Mutating a minibinder against a Burkholderiaceae BON domain protein

The target, a BON domain-containing protein from Burkholderiaceae: MIKIRWSGAIVFAAVALASLNSQAQGGESFSSGPATASSTKAVKAADRALQRSVRKALAKTKGLTITAVTVKARSGVVVLEGSVVDQSQGDLAAEVAAKVPGVNSVKNDLTVRPIQ

The starting binder: SEEAERERRREEIFRVIDAFLRAIDRRIRGKGLTDRKEMKRAARRIFRRFMRRYRGDEEMREVLEQLFENFVEELD

A model of the two together, with the target as the first chain:
């Protein structure tokens, strides 16, 4: 079992990295004005806490493999990056992330890389 | 162009993710590790090596931190 999951990294290596066509057409703008400059440390801490919460929710989701998935969180906007083995994994990851408290929107930038 | 540069960066990140996971796999297989604590130590050694290589690249270091945490959580 562990070899098979870790051999997924070998499968990833056999597949040329596809360029990400991730010009995400999100509904949310990040150019909203700054909230407060004096609380930059608190904002970063909140962003890291949200990122961790999303990651933990993804990790607890049965049927979802997040070995090559990374999460970015900024002011309630979550971006999922990396790769999943099929589209249903990507859809599930985005659905789970959207349900995490504090997430206002999810941008799904995951790439599908089938194991073959 | 700026779009080509963004694409190159994204490709670099994918290459690093792949290299990191492969390095962990090679070390675990090369040493025949089957105990979870030993596997975590092997992964941490690889993690520290990559973190040194990407000193000054905060985005890549955050990616590596998440990949390492993903690995640890999958073992637990």
């Amino acid at each position: 079992m562990i070899k098979i999951r870790w051999s997924g990294a070998i499968v990833f290596a056999a597949v040329a990295l596809a360029s990400l066509n991730s010009q995400a057409q999100g509904g949310e703008s990040f150019s909203s004005g700054p909230a407060t400059a004096s609380s930059t440390k608190a904002v970063k801490a909140a962003d890291r806490a949200l990122q961790r919460s999303v990651r933990k929710a993804l990790a607890k989701t049965k049927g979802l493999t997040i070995t090559a998935v990374t999460v970015k969180a900024r002011s309630g906007v979550v971006v999922l990056e990396g790769s999943v083995v099929d589209q249903s994994q990507g859809d599930l990851a985005a659905e789970v992330a959207a349900k995490v408290p504090g997430v206002n929107s999810v941008k799904n930038d995951l790439t599908v890389r089938p194991i073959q | 162009s700026e779009e080509a540069e963004r694409e190159r960066r994204r490709e670099e990140i994918f290459r690093v993710i792949d290299a990191f996971l492969r390095a962990i796999d090679r070390r675990i297989r090369g040493k025949g590790l089957t105990d979870r604590k030993e596997m975590k130590r092997a992964a941490r050694r690889i993690f520290r090596r990559f973190m040194r290589r990407y000193r000054g690249d905060e985005e890549m270091r955050e990616v590596l931190e998440q990949l390492f945490e993903n690995f640890v959580e999958e073992l637990d």

The target's site runs from a helix (Gln51 to Ala59) through a loop (Leu64 to Ala68) into a strand (Val69 to Lys72), with Gly82 and the chain's end nearby. The binder faces it with helices 1 and 3. Every structure and binding effect here comes from computational prediction, with nothing measured. Each variant is built on and compared with the best design so far.

Q: Does R10K+I17R+E74Q affect how the binder binds the target?

A: It seems to: predicted binding improves. On helix 1, Ile17 rested against target Ala68, whereas Arg17 hydrogen-bonds to target Thr70 and lies against Gly82. On helix 3, Gln74 gains a hydrogen bond to target Thr67, while helix 1's Lys10 makes no lasting contact. The binder shifts, and the new hydrogen bonds may help, but credit cannot be divided. All three mutations carry forward.

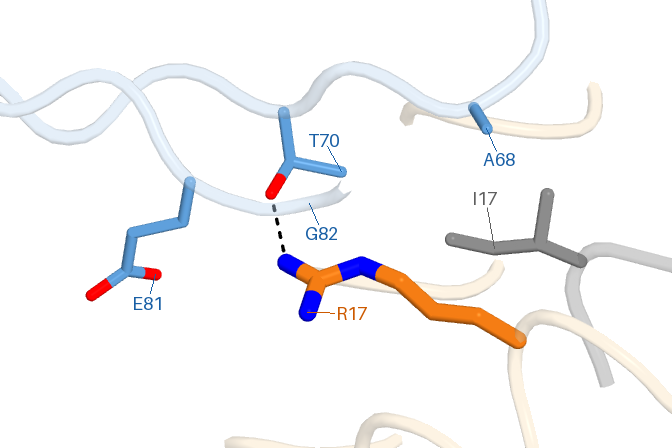
I17R near target Ala68, Thr70 and Gly82, with the old side chain gray, the new one orange and target residues blue. In every panel, a dashed line is a polar contact in that particular model; the description keeps to bonds found in a majority of the models.

Q: Does I28A+E69L+F71E cost anything in binding?

A: Yes, much predicted binding is lost, and no reliable pose emerges. Leucine cannot keep the salt bridge from helix 3's Glu69 to target Arg55. Binder Ile28 and Phe71 had no lasting target contact, though replacing such hydrophobic residues could loosen the fold. The variant is dropped.

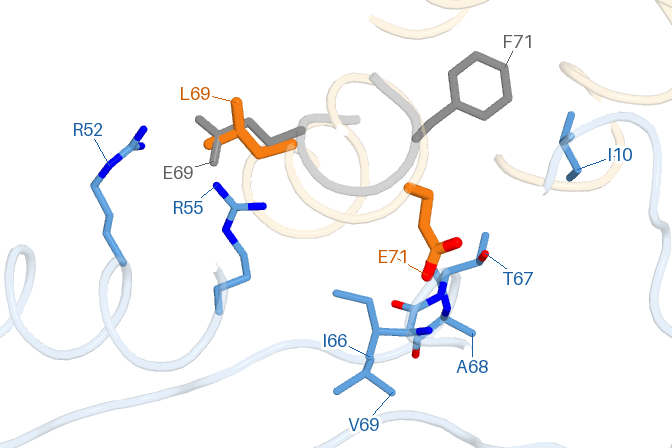
E69L and F71E laid onto the earlier pose, near target Arg55, Ile66 and Thr67.

Q: Does L67S reduce the binder's affinity?

A: No, predicted affinity increases. Leu67 on helix 3 sat against target Ala68 and Thr70, while serine only grazes target Thr67. However, binder Arg17 now nestles against Ala68, and binder Gln74 hydrogen-bonds to the target's Leu64 backbone. A smaller side chain may let its neighbours settle against the loop. Ser67 is kept.

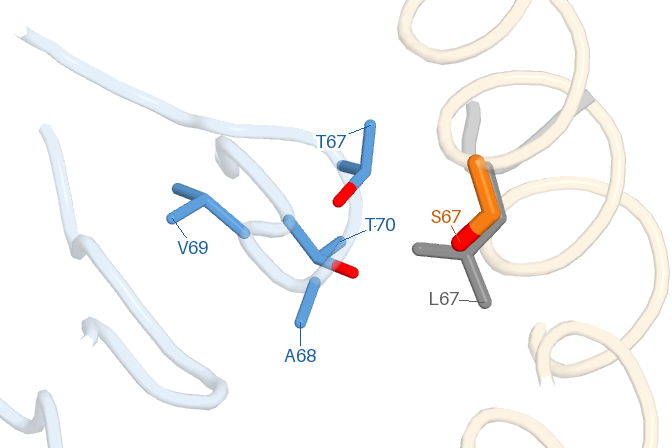
L67S beside target Thr67, Ala68 and Thr70.

Q: Will the target be bound less tightly after E69D+Q74E?

A: Yes, far less tightly in the prediction. Both mutations lie on helix 3. Asp69 keeps the charge but is shorter, and loses the salt bridge to target Arg55. Glu74 loses glutamine's hydrogen bonds to the target's Leu64 and Ile66 backbone, plausibly because a carboxylate has no hydrogen to donate. Either could be responsible, and neither stays.

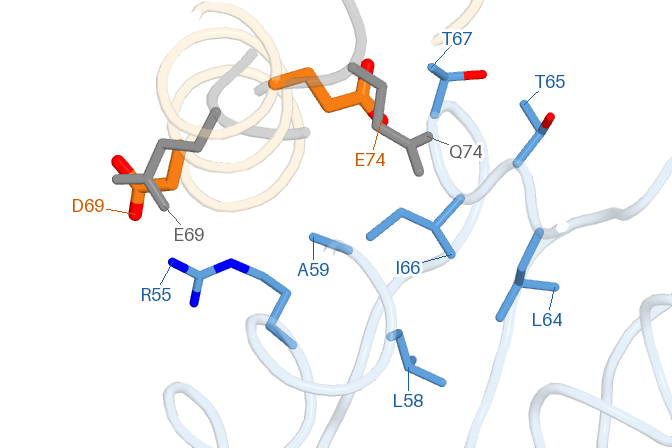
E69D and Q74E with target Arg55, Leu64 and Ile66.

Q: Would I regret ordering L21R+N70D+E73T?

A: Probably; predicted binding gets much worse. On helix 1, Arg21 trades leucine's packing against target Thr67 and Ala68 for a backbone hydrogen bond. On helix 3, Asp70 loses asparagine's hydrogen bonds to target Arg55, Ile66 and Val69, and Thr73 loses the salt bridges to Arg55 and Lys56. The binder moves and its Gln74 loses its backbone bonds too, so no single cause stands out. All three are discarded.

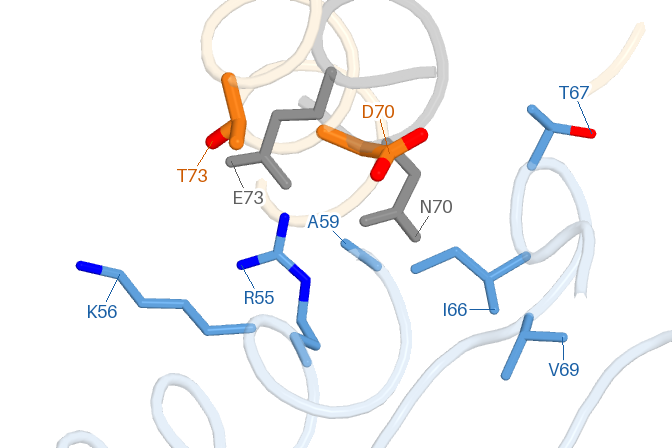
N70D and E73T near target Arg55, Lys56, Ile66 and Val69.

Q: What is R22I+E73K likely to do to binding?

A: Diminish it sharply, by prediction, leaving no dependable pose. Arg22 on helix 1 had no lasting target contact. Lys73 puts a positive charge where glutamate paired with target Arg55 and Lys56, so repulsion is a reasonable guess. The pair is set aside.

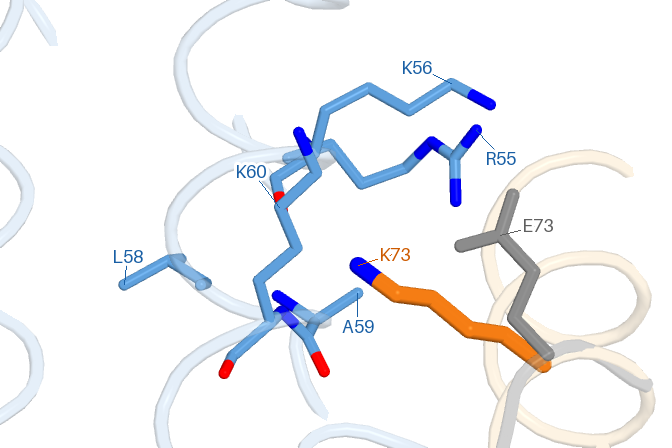
E73K laid onto the earlier pose, near target Arg55 and Lys56.

Q: Does Q66N change how the binder binds?

A: It seems to: predicted binding weakens greatly, and the pose becomes uncertain. Gln66 on helix 3 lay against target Arg55, Thr70 and Val71, hydrogen-bonding to the Val71 backbone. Asparagine offers the same amide one carbon shorter, which suggests that reach matters here. Gln66 stays.

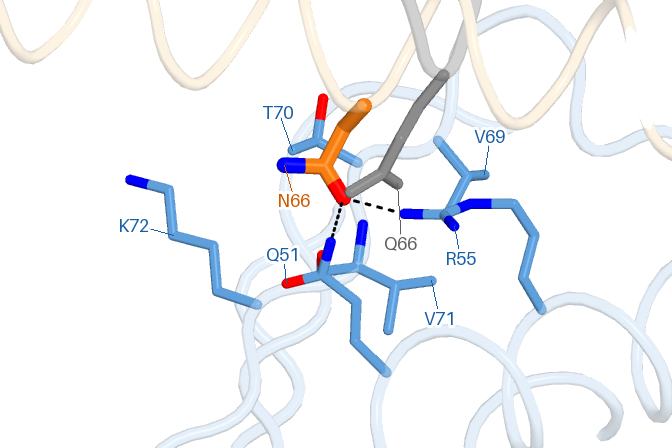
Q66N with target Arg55, Thr70 and Val71.

Q: Is there a binding cost to R17M+L21N+E73Y?

A: Yes, a large predicted one. Binder Met17 still touches target Ala68, but lacks arginine's hydrogen bonds to that residue's backbone and to Thr70. Binder Asn21 gives up leucine's packing on the target loop, and Tyr73 only brushes target Arg55. The losses may add up across both helices, and none of these mutations is kept.

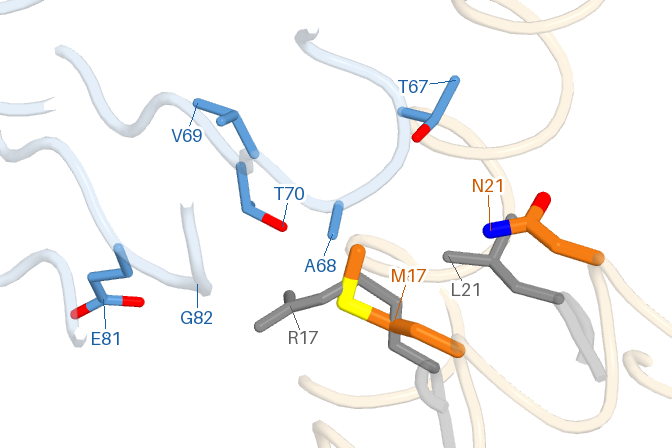
R17M and L21N near target Thr67, Ala68 and Thr70.

Q: Does R22Q+N70G lower affinity?

A: No, predicted affinity is about steady. Binder position 22 stays clear of the target. Gly70 gives up asparagine's hydrogen bonds to target Arg55 and the Ile66 and Val69 backbone, while binder Gln74 gains packing against Ile66. Those bonds appear dispensable here, perhaps because glycine allows a close approach. The best design so far is unchanged.

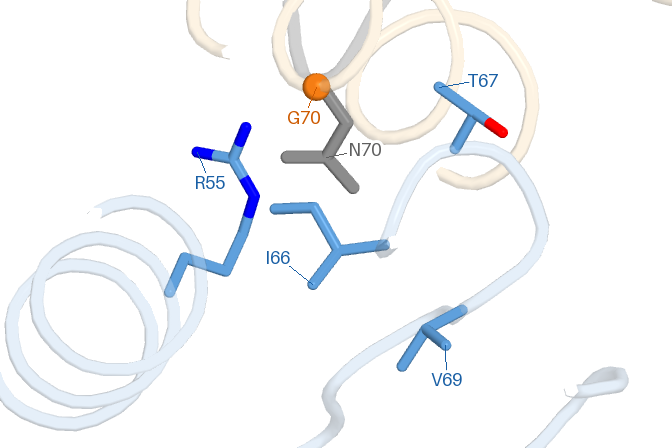
N70G beside target Arg55, Ile66 and Val69.

Q: Will the target be held less tightly after N70Y?

A: Yes, less tightly as modelled. Tyrosine replaces the same hydrogen bonds with packing against target Ala59, Ile66 and Thr67. The binder shifts, and its Gln74 loses both backbone bonds. Since glycine was tolerated, the ring's bulk is a likelier problem than the missing amide. Asn70 stays.

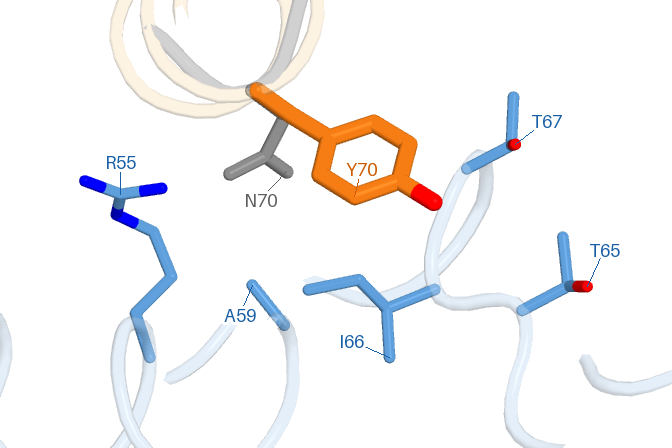
N70Y near target Ala59, Ile66 and Thr67, with the old binder laid onto the new pose.

Q: Is Q66N+E73I an order I'd regret?

A: Probably; predicted binding is far worse, with no trustworthy pose. The mutations shorten the binder side chain that reached target Val71 and remove the charge facing Arg55 and Lys56. Q66N alone was similarly damaging, so this says little about Ile73. Both are dropped.

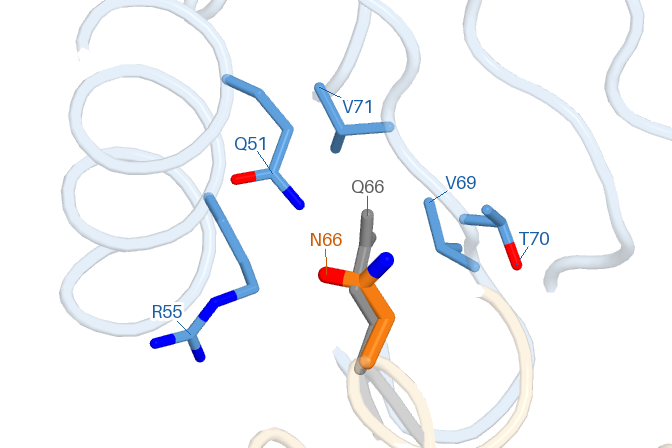
Q66N laid onto the earlier pose, near target Arg55, Thr70 and Val71.

Q: What should I expect E73L to do to binding?

A: Enhance it, according to the prediction. The salt bridges to target Arg55 and Lys56 give way to packing against Lys56 and Ala59. Binder Phe71 and Gln74 gain contact with the target loop, and Glu11 pairs with target Arg113. Exposed salt bridges often contribute little, and leucine may better suit this small nonpolar patch. Earlier replacements here all came with other mutations. Leu73 carries forward.

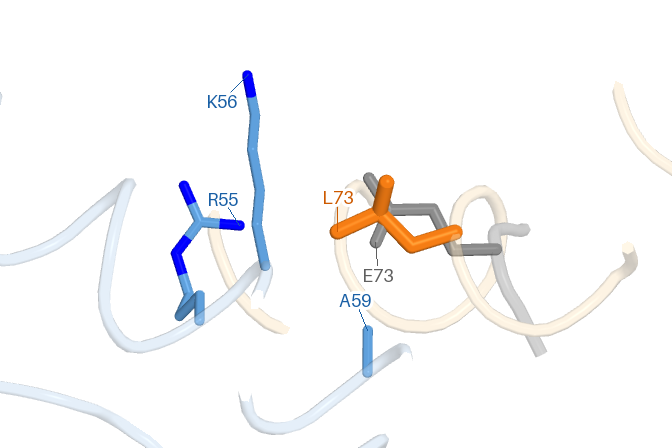
E73L against target Arg55, Lys56 and Ala59.

Q: Does F14Y+N70V have any effect on binding?

A: It seems to: predicted binding weakens severely, and no pose is convincing. Phe14 on helix 1 rested against target Gly82 and Arg113, where tyrosine must fit an extra hydroxyl. Binder Val70 cannot make asparagine's side-chain hydrogen bonds, but neither could glycine, so its branched shape is more suspect. Either mutation could be the cause, and both are discarded.

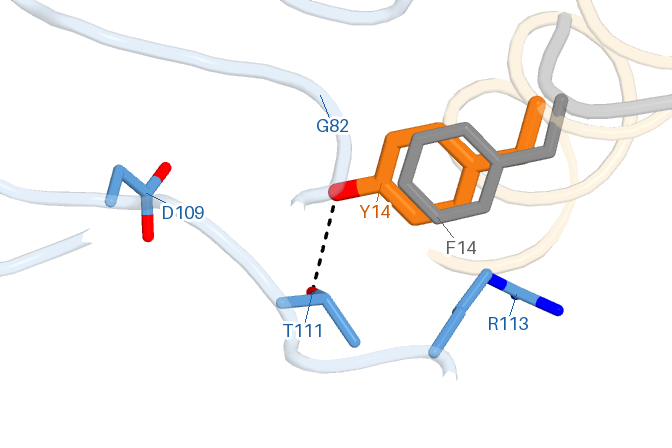
F14Y near target Gly82 and Arg113.

Q: Does K37R cost us any binding?

A: No, predicted binding roughly holds. This helix 2 position keeps its positive charge, and neither side chain makes lasting target contact. The salt bridge from binder Glu11 to target Arg113 disappears, suggesting it contributes little. Lys37 stays.

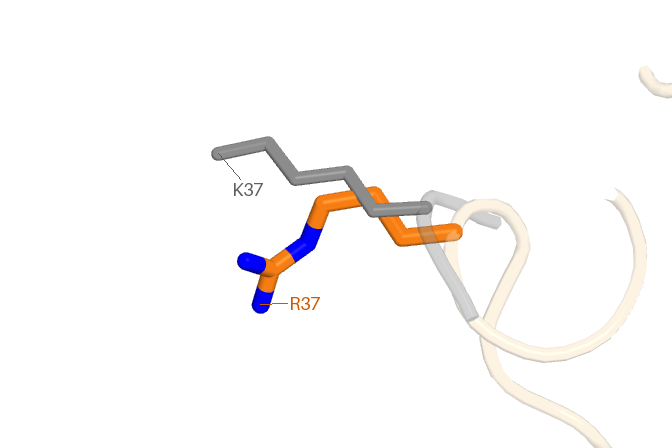
K37R, with no target residue close enough to draw.

Q: Does D18N+M39K reduce affinity for the target?

A: No, predicted affinity rises. Asp18 on helix 1 had no lasting contact, whereas Asn18 hydrogen-bonds to the backbone of target Gln116, and binder Arg22 now lies against that residue too. Position 39 on helix 2 remains away from the target. The new amide is the likelier contributor, though it is not tested alone. Both mutations are kept.

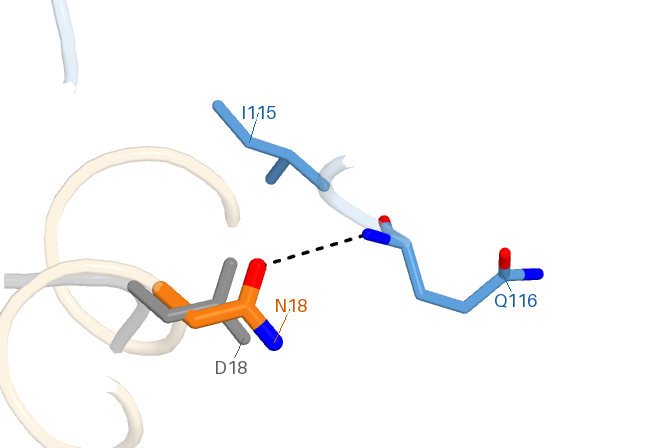
D18N beside target Ile115 and Gln116.

Q: Will the target be bound more loosely after N18D+L21I?

A: Yes, more loosely in the prediction. With binder Asp18 back, both contacts with target Gln116 vanish. Binder Ile21 keeps leucine's contact with target Thr67 but exchanges Ile115 for Ala68. Both mutations appear to loosen the hold on the target's tail, and neither stays.

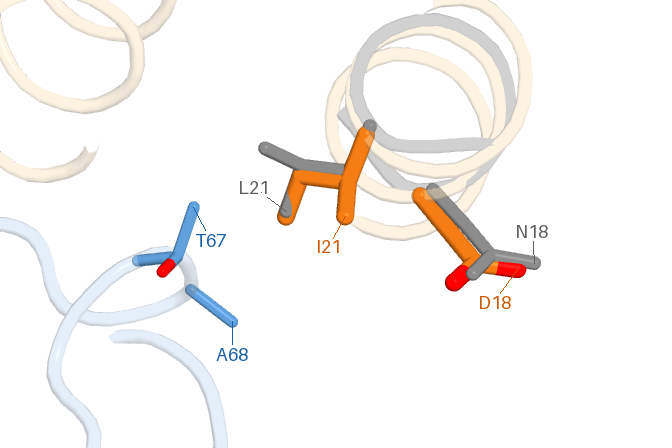
L21I and N18D with target Thr67 and Ala68, the old binder laid onto the new pose.

Q: Would I regret R8A+F14A+N18D, binding-wise?

A: Probably; predicted binding gets worse. All three lie on helix 1, where Arg8 had no lasting target contact. Ala14 loses most of the ring's contact with target Arg113. Asp18 forms a salt bridge with Arg113, but the Glu11 bridge and both Gln116 contacts go. The new charge pair apparently does not make up for these losses, and the variant is dropped.

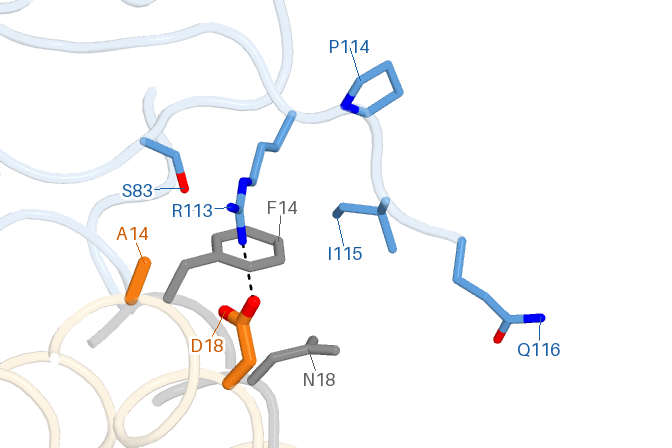
N18D and F14A near target Arg113, Ile115 and Gln116.

The best design overall carries R10K+I17R+D18N+M39K+L67S+E73L+E74Q. It is predicted to bind far better than the start, with a confidently modelled interface.

Its sequence: SEEAERERRKEEIFRVRNAFLRAIDRRIRGKGLTDRKEKKRAARRIFRRFMRRYRGDEEMREVLEQSFENFVLQLD

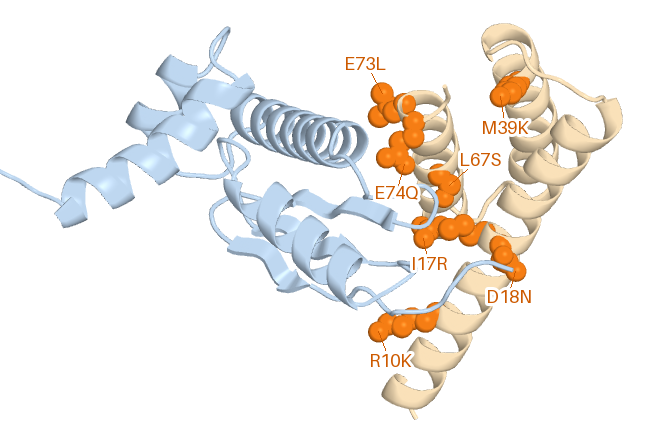
The final complex, with the target pale blue, the binder pale orange and side chains that differ from the start as orange spheres.

The predictions favor a helix 3 that offers amides to the target's exposed backbone: Gln66 reaching Val71, Asn70 meeting Ile66 and Val69, and Gln74 meeting Ala59, Leu64 and Ile66. They also favor a small residue at binder position 67, where serine ends up hydrogen-bonding to the target's Thr67 backbone, and leucine at 73 against target Ala59. Binder Glu69 keeps its salt bridge to target Arg55 throughout the improved designs.

On helix 1, they favor Arg17 bonding to target Ala68 and Thr70, Asn18 bonding to Gln116, and hydrophobic Phe14 and Leu21 against target Arg113, Thr67 and Ile115. These preferences rest on combined mutations and are less certain.

The clearest things to avoid are a shorter side chain at binder position 66 and a bulky ring at 70. More tentatively, the predictions disfavor acids in place of the amides at 18, 70 and 74, a shortened or uncharged residue at 69, and a positive charge at 73.